Engineer: The target is the thiol-disulfide oxidoreductase DCC from Verrucomicrobiota, or possibly one domain of it: MRQDNRGVIYFDGVCGLCNRFVRFVLRRDRRHVFRYAPLQGASFHNLVEESGIPPRSDSLVVVWYTGEGREQIFVRGQAVLVILRQLPSYRWLAALLGILPLPWLDRLYDRVAAGRYRFFGKSEICRKPTEEEERYFLD

The starting design is a minibinder of 94 residues: SREALVDELLRRADRLKEPAAKADALEKLRRLRDARSPAEVEALAREFSALDIARDFFEGQPGGVYDLDEMRENFRLAKRLFDELYREFGIPPQ

Modelled complex:
Amino acid sequence: MRQDNRGVIYFDGVCGLCNRFVRFVLRRDRRHVFRYAPLQGASFHNLVEESGIPPRSDSLVVVWYTGEGREQIFVRGQAVLVILRQLPSYRWLAALLGILPLPWLDRLYDRVAAGRYRFFGKSEICRKPTEEEERYFLD
Amino acid sequence: SREALVDELLRRADRLKEPAAKADALEKLRRLRDARSPAEVEALAREFSALDIARDFFEGQPGGVYDLDEMRENFRLAKRLFDELYREFGIPPQ
């Protein structure tokens, strides 16, 4: 059914925090509305070439497809919110964070993002999904 | 036509809210509107591309949520503007 909402999460594939977050989301996305692709992969490259968005604007980008055929891009704090709204156990957290003015939400996001490599590690190569996870990764 | 494409892009750029990106988009569009020779068009194409204009439109919309269809249309219109300029002045396609 093409009327269901779906999303693609573009994440920093060499970032330990981002990989943990994506795995967290995958395990809790029971309806499997999300697919996953690294910012370093072909899927994001094609998106840049079609739309003219910056090749790398942030560490987390979500493209959201509505059942009406409209497509939206969410970045930074708004990307986190749209993801959490789709996780039944975490809608309350999305509601709480959604009370914050956007500049404060993005400051919180930026603080976490700035420390992501120091506290969670960086690899030279994008982490690969497990065999169980592969069907939800685009690249 | 060149005039119609420039007018539409200028209307879209006037709606941008981030001042620096808005100013950059308007400046690029005005220079393309005012080009009068093949040498001017070629000089402008070396300075910036349709992609640079599309990125100004993206950066001109603060807030963290963007309409991807609108972004694609802005980029398509910018590409068409360069194509019209190349055709008008007899410049081979890039």

How does it sit?

Analyst: All structures and effects on binding here are computed, and none has been tested experimentally. A short binder strand and its flanking residues run along a target strand, with backbone hydrogen bonds from binder G64, Y66 and L68 to target V75, I73 and E71, respectively. Binder V65 rests on target F74 and Q78, and L68 on L47, E71 and I73.

Two binder helices cover the target stretch from E49 to P54. One supplies L51 and F58, and the other M71, F75 and R72, which forms salt bridges with target E50 and E71.

Engineer: Could L68E give the binder a tighter hold on the target?

Analyst: No, the predicted hold is far looser, with no reliable bound structure. The leucine lies against target L47 and I73, beside E71. Glutamate would probably put a negative charge against oily side chains and near another acid. The starting design remains the parent.

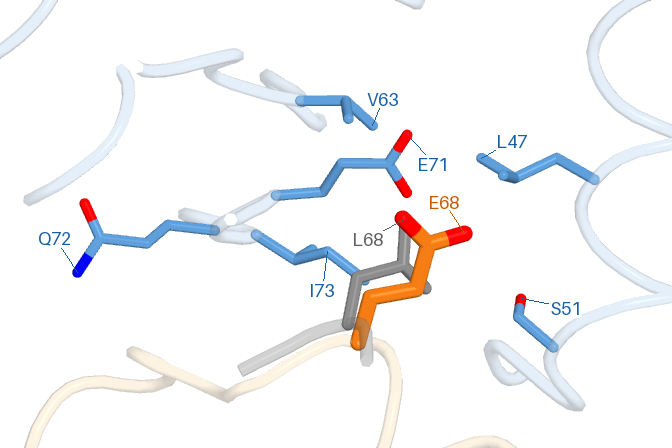
L68E near target L47, E71 and I73, with the old side chain gray, the new one orange and target residues blue. Throughout, dashed lines are the polar contacts of just the one model drawn; the text goes by what most predictions agree on, which may be fewer bonds.

Engineer: Does F58Y/F75Y make it a weaker binder?

Analyst: Not weaker, just about equivalent in the prediction. Binder Y58 keeps target P54 and adds I53, while Y75 stays on E50, S51 and G52 but loses E49. Both rings survive, and the added hydroxyls bring no evident benefit. The parent is unchanged.

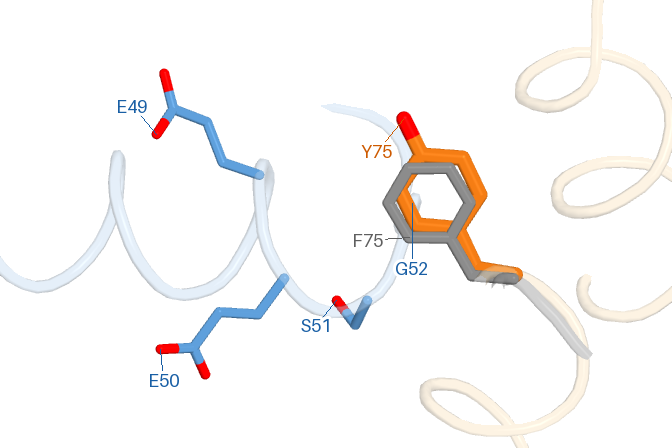
F75Y beside target E49, E50, S51 and G52.

Engineer: Characterise the effect of G63H/L68A/F75M on binding.

Analyst: Neutral: predicted binding is essentially unaltered. Binder H63, like the glycine, only grazes target Q78 and L102. A68 loses target L47 but keeps E71, I73 and the backbone bond, and M75 touches only E50. Nearby contacts reshuffle, with binder R55 replacing L51 on target G52. The combination tolerates less packing at 68 and 75, but is not carried forward.

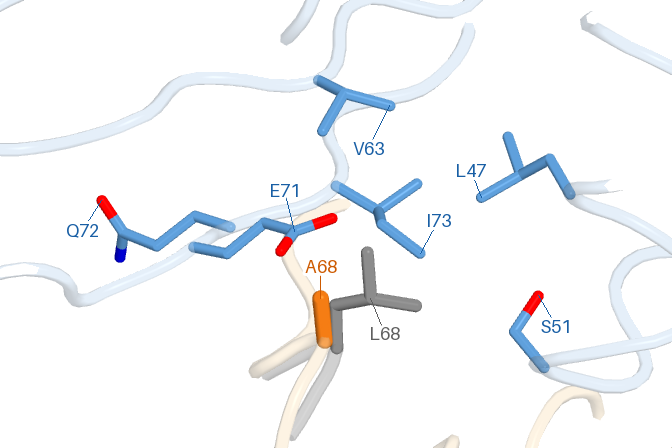
L68A near target L47, E71 and I73.

Engineer: Could R15A/D67Q/R72S tighten the hold?

Analyst: Yes, a tighter hold is predicted. Binder S72 gives up the arginine's salt bridges and hydrogen-bonds to the backbone of target E50. Q67 only brushes target R70, E71 and Q72, and position 15 has no stable contact before or after. Binder D69 gains a salt bridge with target R70 and F58 reaches G52 and I73, although L68 leaves L47.

A shorter residue at 72 and one less acid near target E71 may let the binder settle better, but no substitution can be credited alone. This becomes the parent.

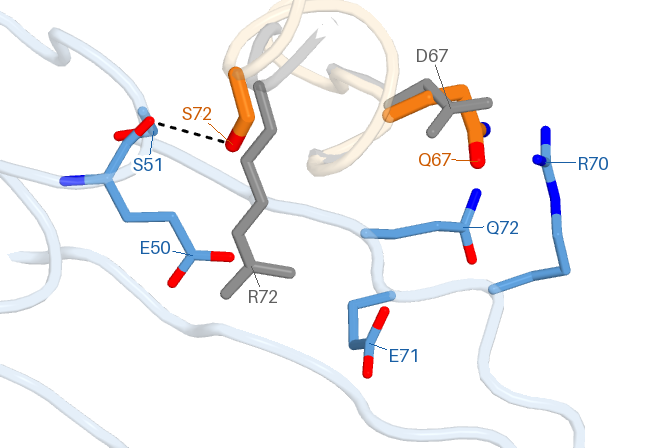
R72S and D67Q with target E50, S51, R70, E71 and Q72.

Engineer: Would V65T weaken binding?

Analyst: Yes, the model gives a weaker binder. Threonine still touches target F74 but loses Q78, and binder F58 slips off target G52 and I73. Since threonine is nearly valine's shape, the likely cost is trading a methyl for a hydroxyl beside an aromatic ring. Valine stays.

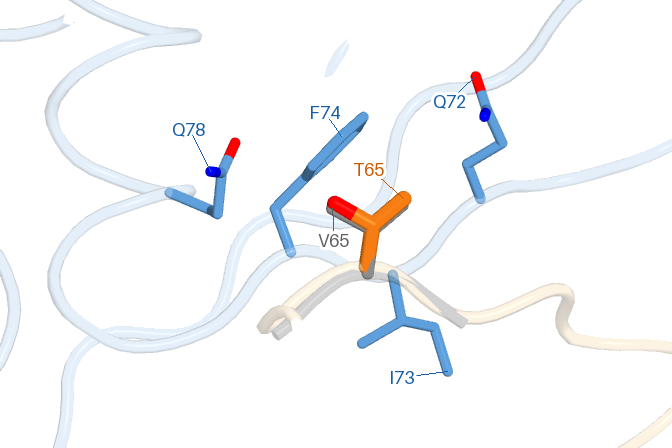
V65T beside target F74 and Q78.

Engineer: What is the effect of A54M?

Analyst: Favourable: predicted binding improves. Both residues contact target G52, but glycine has no side chain, and the longer, flexible methionine may cover its exposed backbone more fully. Binder V65 also gains target Q72, while F58 loses I73. The contacts explain the gain only partly. M54 joins the parent.

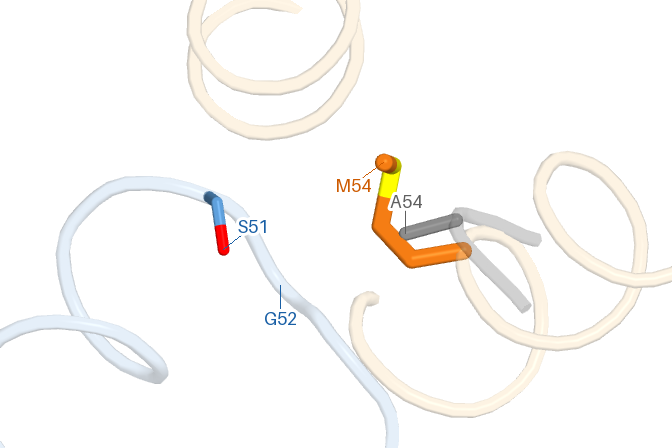
A54M next to target S51 and G52.

Engineer: Could L51H/G64M/F75A give a firmer grip?

Analyst: No, the predicted grip is much looser, and no convincing complex forms. In the parent, binder L51 and F75 both touch target G52, and G64 bonds to the backbone of V75. Alanine removes a large packing surface, histidine brings a polar ring, and methionine may restrict a backbone that needs glycine's freedom. Any could be responsible, and none is kept.

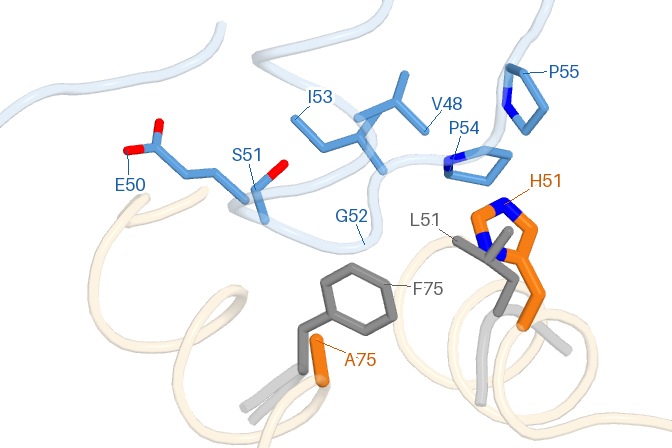
F75A and L51H around target E50, S51, G52, I53 and P54.

Engineer: Can you tell me whether S72K makes a weaker binder?

Analyst: Not weaker, roughly equivalent as modelled. Lysine replaces serine's backbone hydrogen bond with a salt bridge to target E50 and also touches S51. Meanwhile, binder V65 loses target Q72 and L68 loses E50. An exposed salt bridge competes with water, which may be why it buys nothing here. The parent keeps serine.

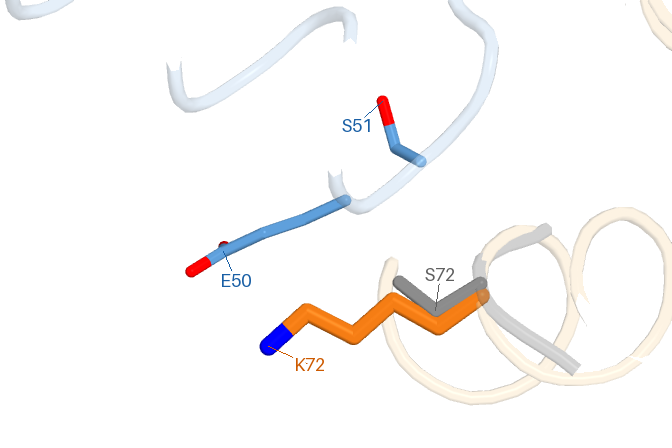
S72K beside target E50 and S51.

Engineer: How does R55M/F75Y affect binding?

Analyst: Very unfavourably: predicted binding suffers badly, leaving no dependable placement. In the parent, binder R55 lies on target P54, and F75 on E49, S51 and G52. Y75 is tolerated in F58Y/F75Y, so suspicion falls on losing the arginine, though that comparison involves another parent. Both substitutions are dropped.

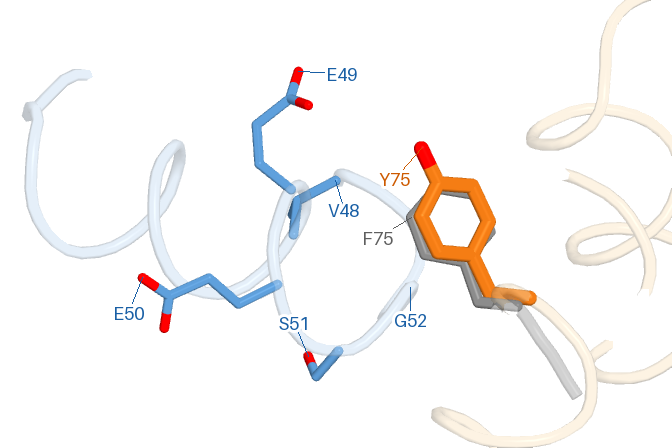
F75Y near target V48, E49, E50, S51 and G52.

Engineer: Might M54F/F58Y hold the target more tightly?

Analyst: No, a far looser hold is expected, with the bound arrangement unresolved. Binder M54 and F58 sit a helical turn apart and share target G52, with F58 extending over I53 and P54. A rigid ring at 54 could crowd that space, particularly beside tyrosine. Y58 is tolerated in the earlier design with alanine at 54, but neither substitution is isolated. The parent stands.

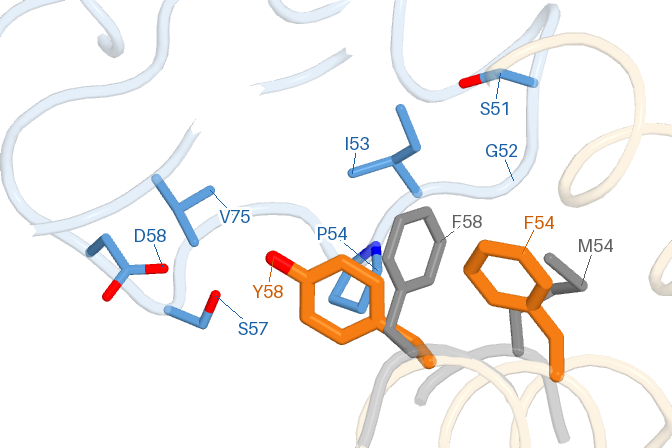
F58Y and M54F around target S51, G52, I53 and P54.

Engineer: Is the binder weaker with L68F?

Analyst: No, it is predicted to be about equal. Phenylalanine keeps leucine's contacts and backbone bond and adds target L47 and S51. Against that, binder D69 comes near the like-charged target E71, V65 loses target Q72, and S72 loses its packing on E50. Gains and losses may cancel, and leucine stays.

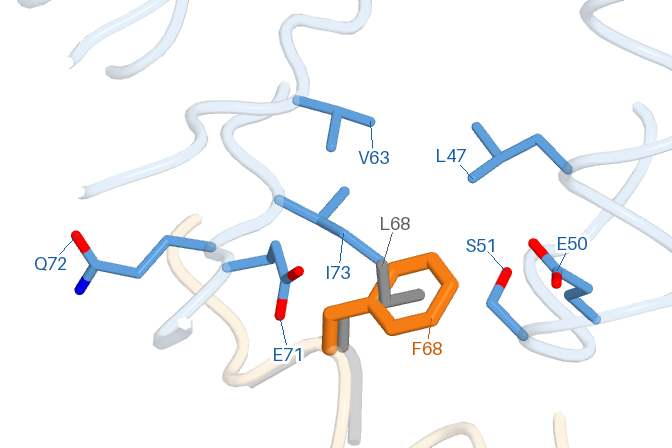
L68F among target L47, E50, S51, E71 and I73.

Engineer: Characterise the effect of V65Q.

Analyst: Unfavourable: computed binding suffers. Valine touches target Q72, F74 and Q78, whereas glutamine keeps only F74. As with threonine, a polar replacement loses Q78, which suggests that this spot prefers a compact, nonpolar side chain. The parent retains valine.

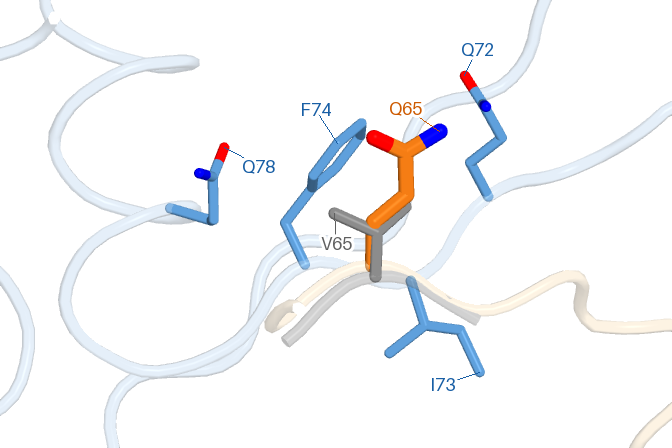
V65Q with target Q72, F74 and Q78.

Engineer: Could L51Q/I91V strengthen the hold?

Analyst: Yes, the modelled hold is tighter. Binder Q51 preserves leucine's packing on target G52 and adds hydrogen bonds to the backbone of G52 and I53. An amide can satisfy exposed loop backbone groups as leucine cannot. Position 91 has no lasting target contact either way, so Q51 is the likelier cause, though it is not tested alone. Both enter the parent.

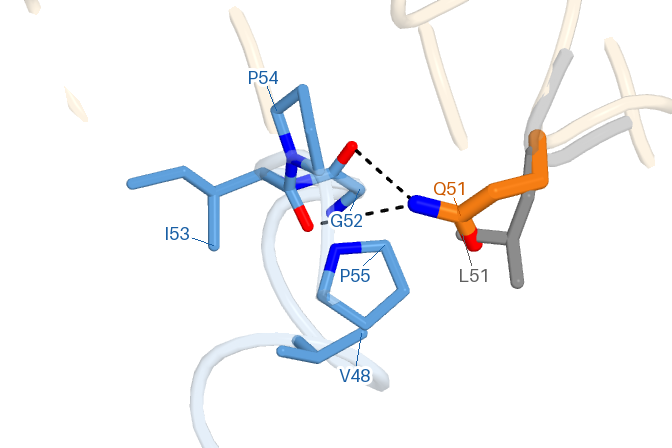
L51Q beside target G52, I53 and P54.

Engineer: Does Q51M/F75R make this a weaker binder?

Analyst: Yes, far weaker in the prediction. Methionine still touches target G52 but forfeits glutamine's hydrogen bonds. Binder R75 keeps target S51 and G52, and gains a salt bridge and a backbone hydrogen bond with E49. However, binder K79 loses its own bond to that backbone, F58 leaves target G52, and Y66 stops packing on I73. The new charge pair apparently cannot offset these losses, so the parent stays.

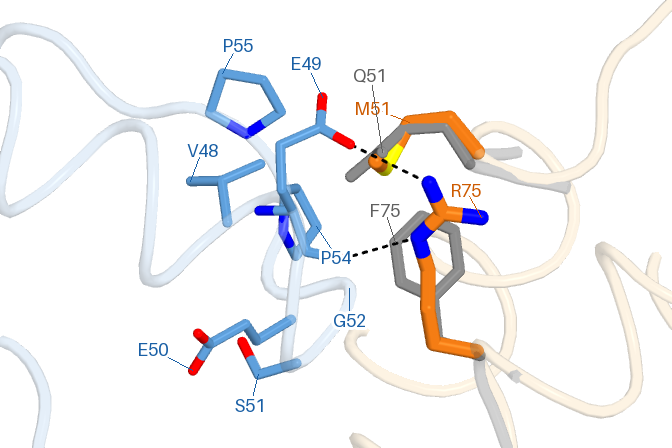
F75R and Q51M around target E49, S51, G52 and P54.

Engineer: What does L68W do to binding?

Analyst: It is neutral: predicted binding hardly changes. Tryptophan adds target L47 and E50 to leucine's contacts, plus another hydrogen bond to E71. But binder S72 loses both its bond and its packing with target E50. As with phenylalanine, a large ring seems to gain contact at a neighbour's expense. Leucine is retained.

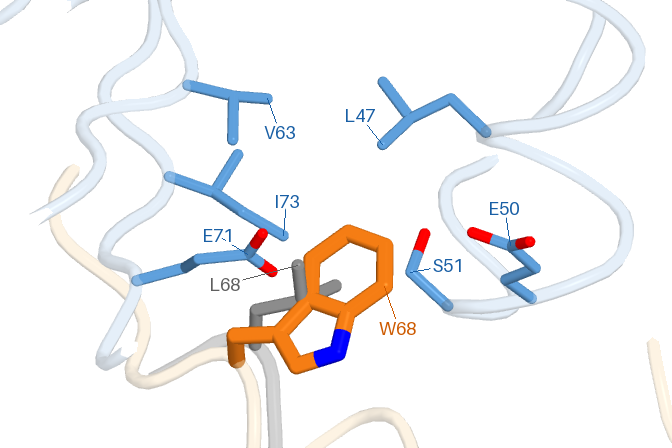
L68W among target L47, E50, S51, E71 and I73.

Engineer: Could L68I/M71K give a tighter hold?

Analyst: No, a much looser one is predicted, without a trustworthy bound structure. In the parent, binder L68 sits on target S51, E71 and I73, while M71 only skims S51. Isoleucine branches close to the backbone and might disturb the bond to target E71, or lysine might put charge in a sheltered spot. The two cannot be separated, and neither is kept.

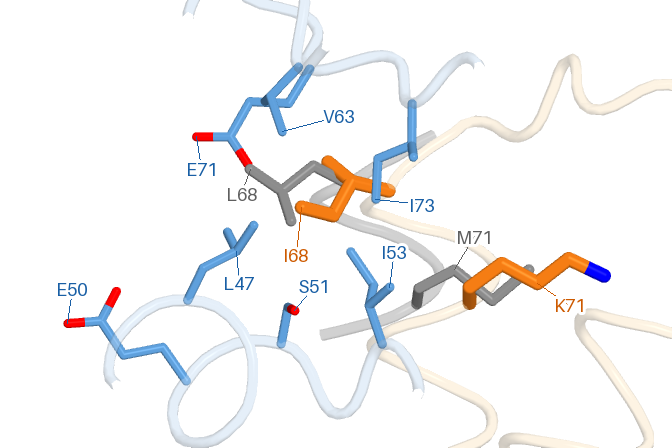
L68I and M71K near target L47, S51, I53, E71 and I73.

Engineer: Which design is best overall?

Analyst: It carries R15A/L51Q/A54M/D67Q/R72S/I91V and is predicted to bind far better than the start, with a confidently modelled interface: SREALVDELLRRADALKEPAAKADALEKLRRLRDARSPAEVEALAREFSAQDIMRDFFEGQPGGVYQLDEMSENFRLAKRLFDELYREFGVPPQ

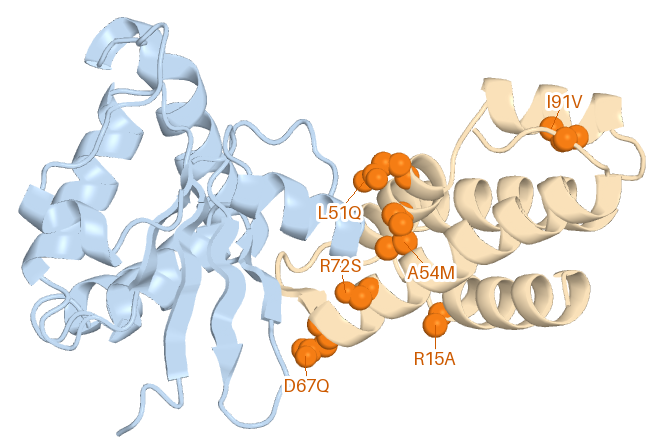
The whole final complex, with the target pale blue, the binder pale orange and side chains that differ from the start as orange spheres.

Engineer: So what does this target want from a binder?

Analyst: The predictions favour backbone pairing from binder G64, Y66 and L68 to target V75, I73 and E71, with compact, nonpolar V65 against target F74 and Q78. Position 68 accepts leucine or a large aromatic, with no gain from the extra size.

Over the target's G52 to P54 loop, they favour a hydrogen-bonding glutamine at binder 51, flexible methionine at 54, and the retained R55 and F58. Along target E49 to G52, the best design uses small, polar S72 and bulky F75, with S72 and K79 bonding to the target backbone.

They argue against glutamate at 68 and polar replacements at 65 and, less certainly because the substitutions come in groups, against paired rings at 54 and 58, removing R55, or stripping or charging positions 71 and 75. Added salt bridges to target E49 or E50 bring no predicted gain in these designs, while the best one relies on close packing and hydrogen bonds to the target's exposed backbone.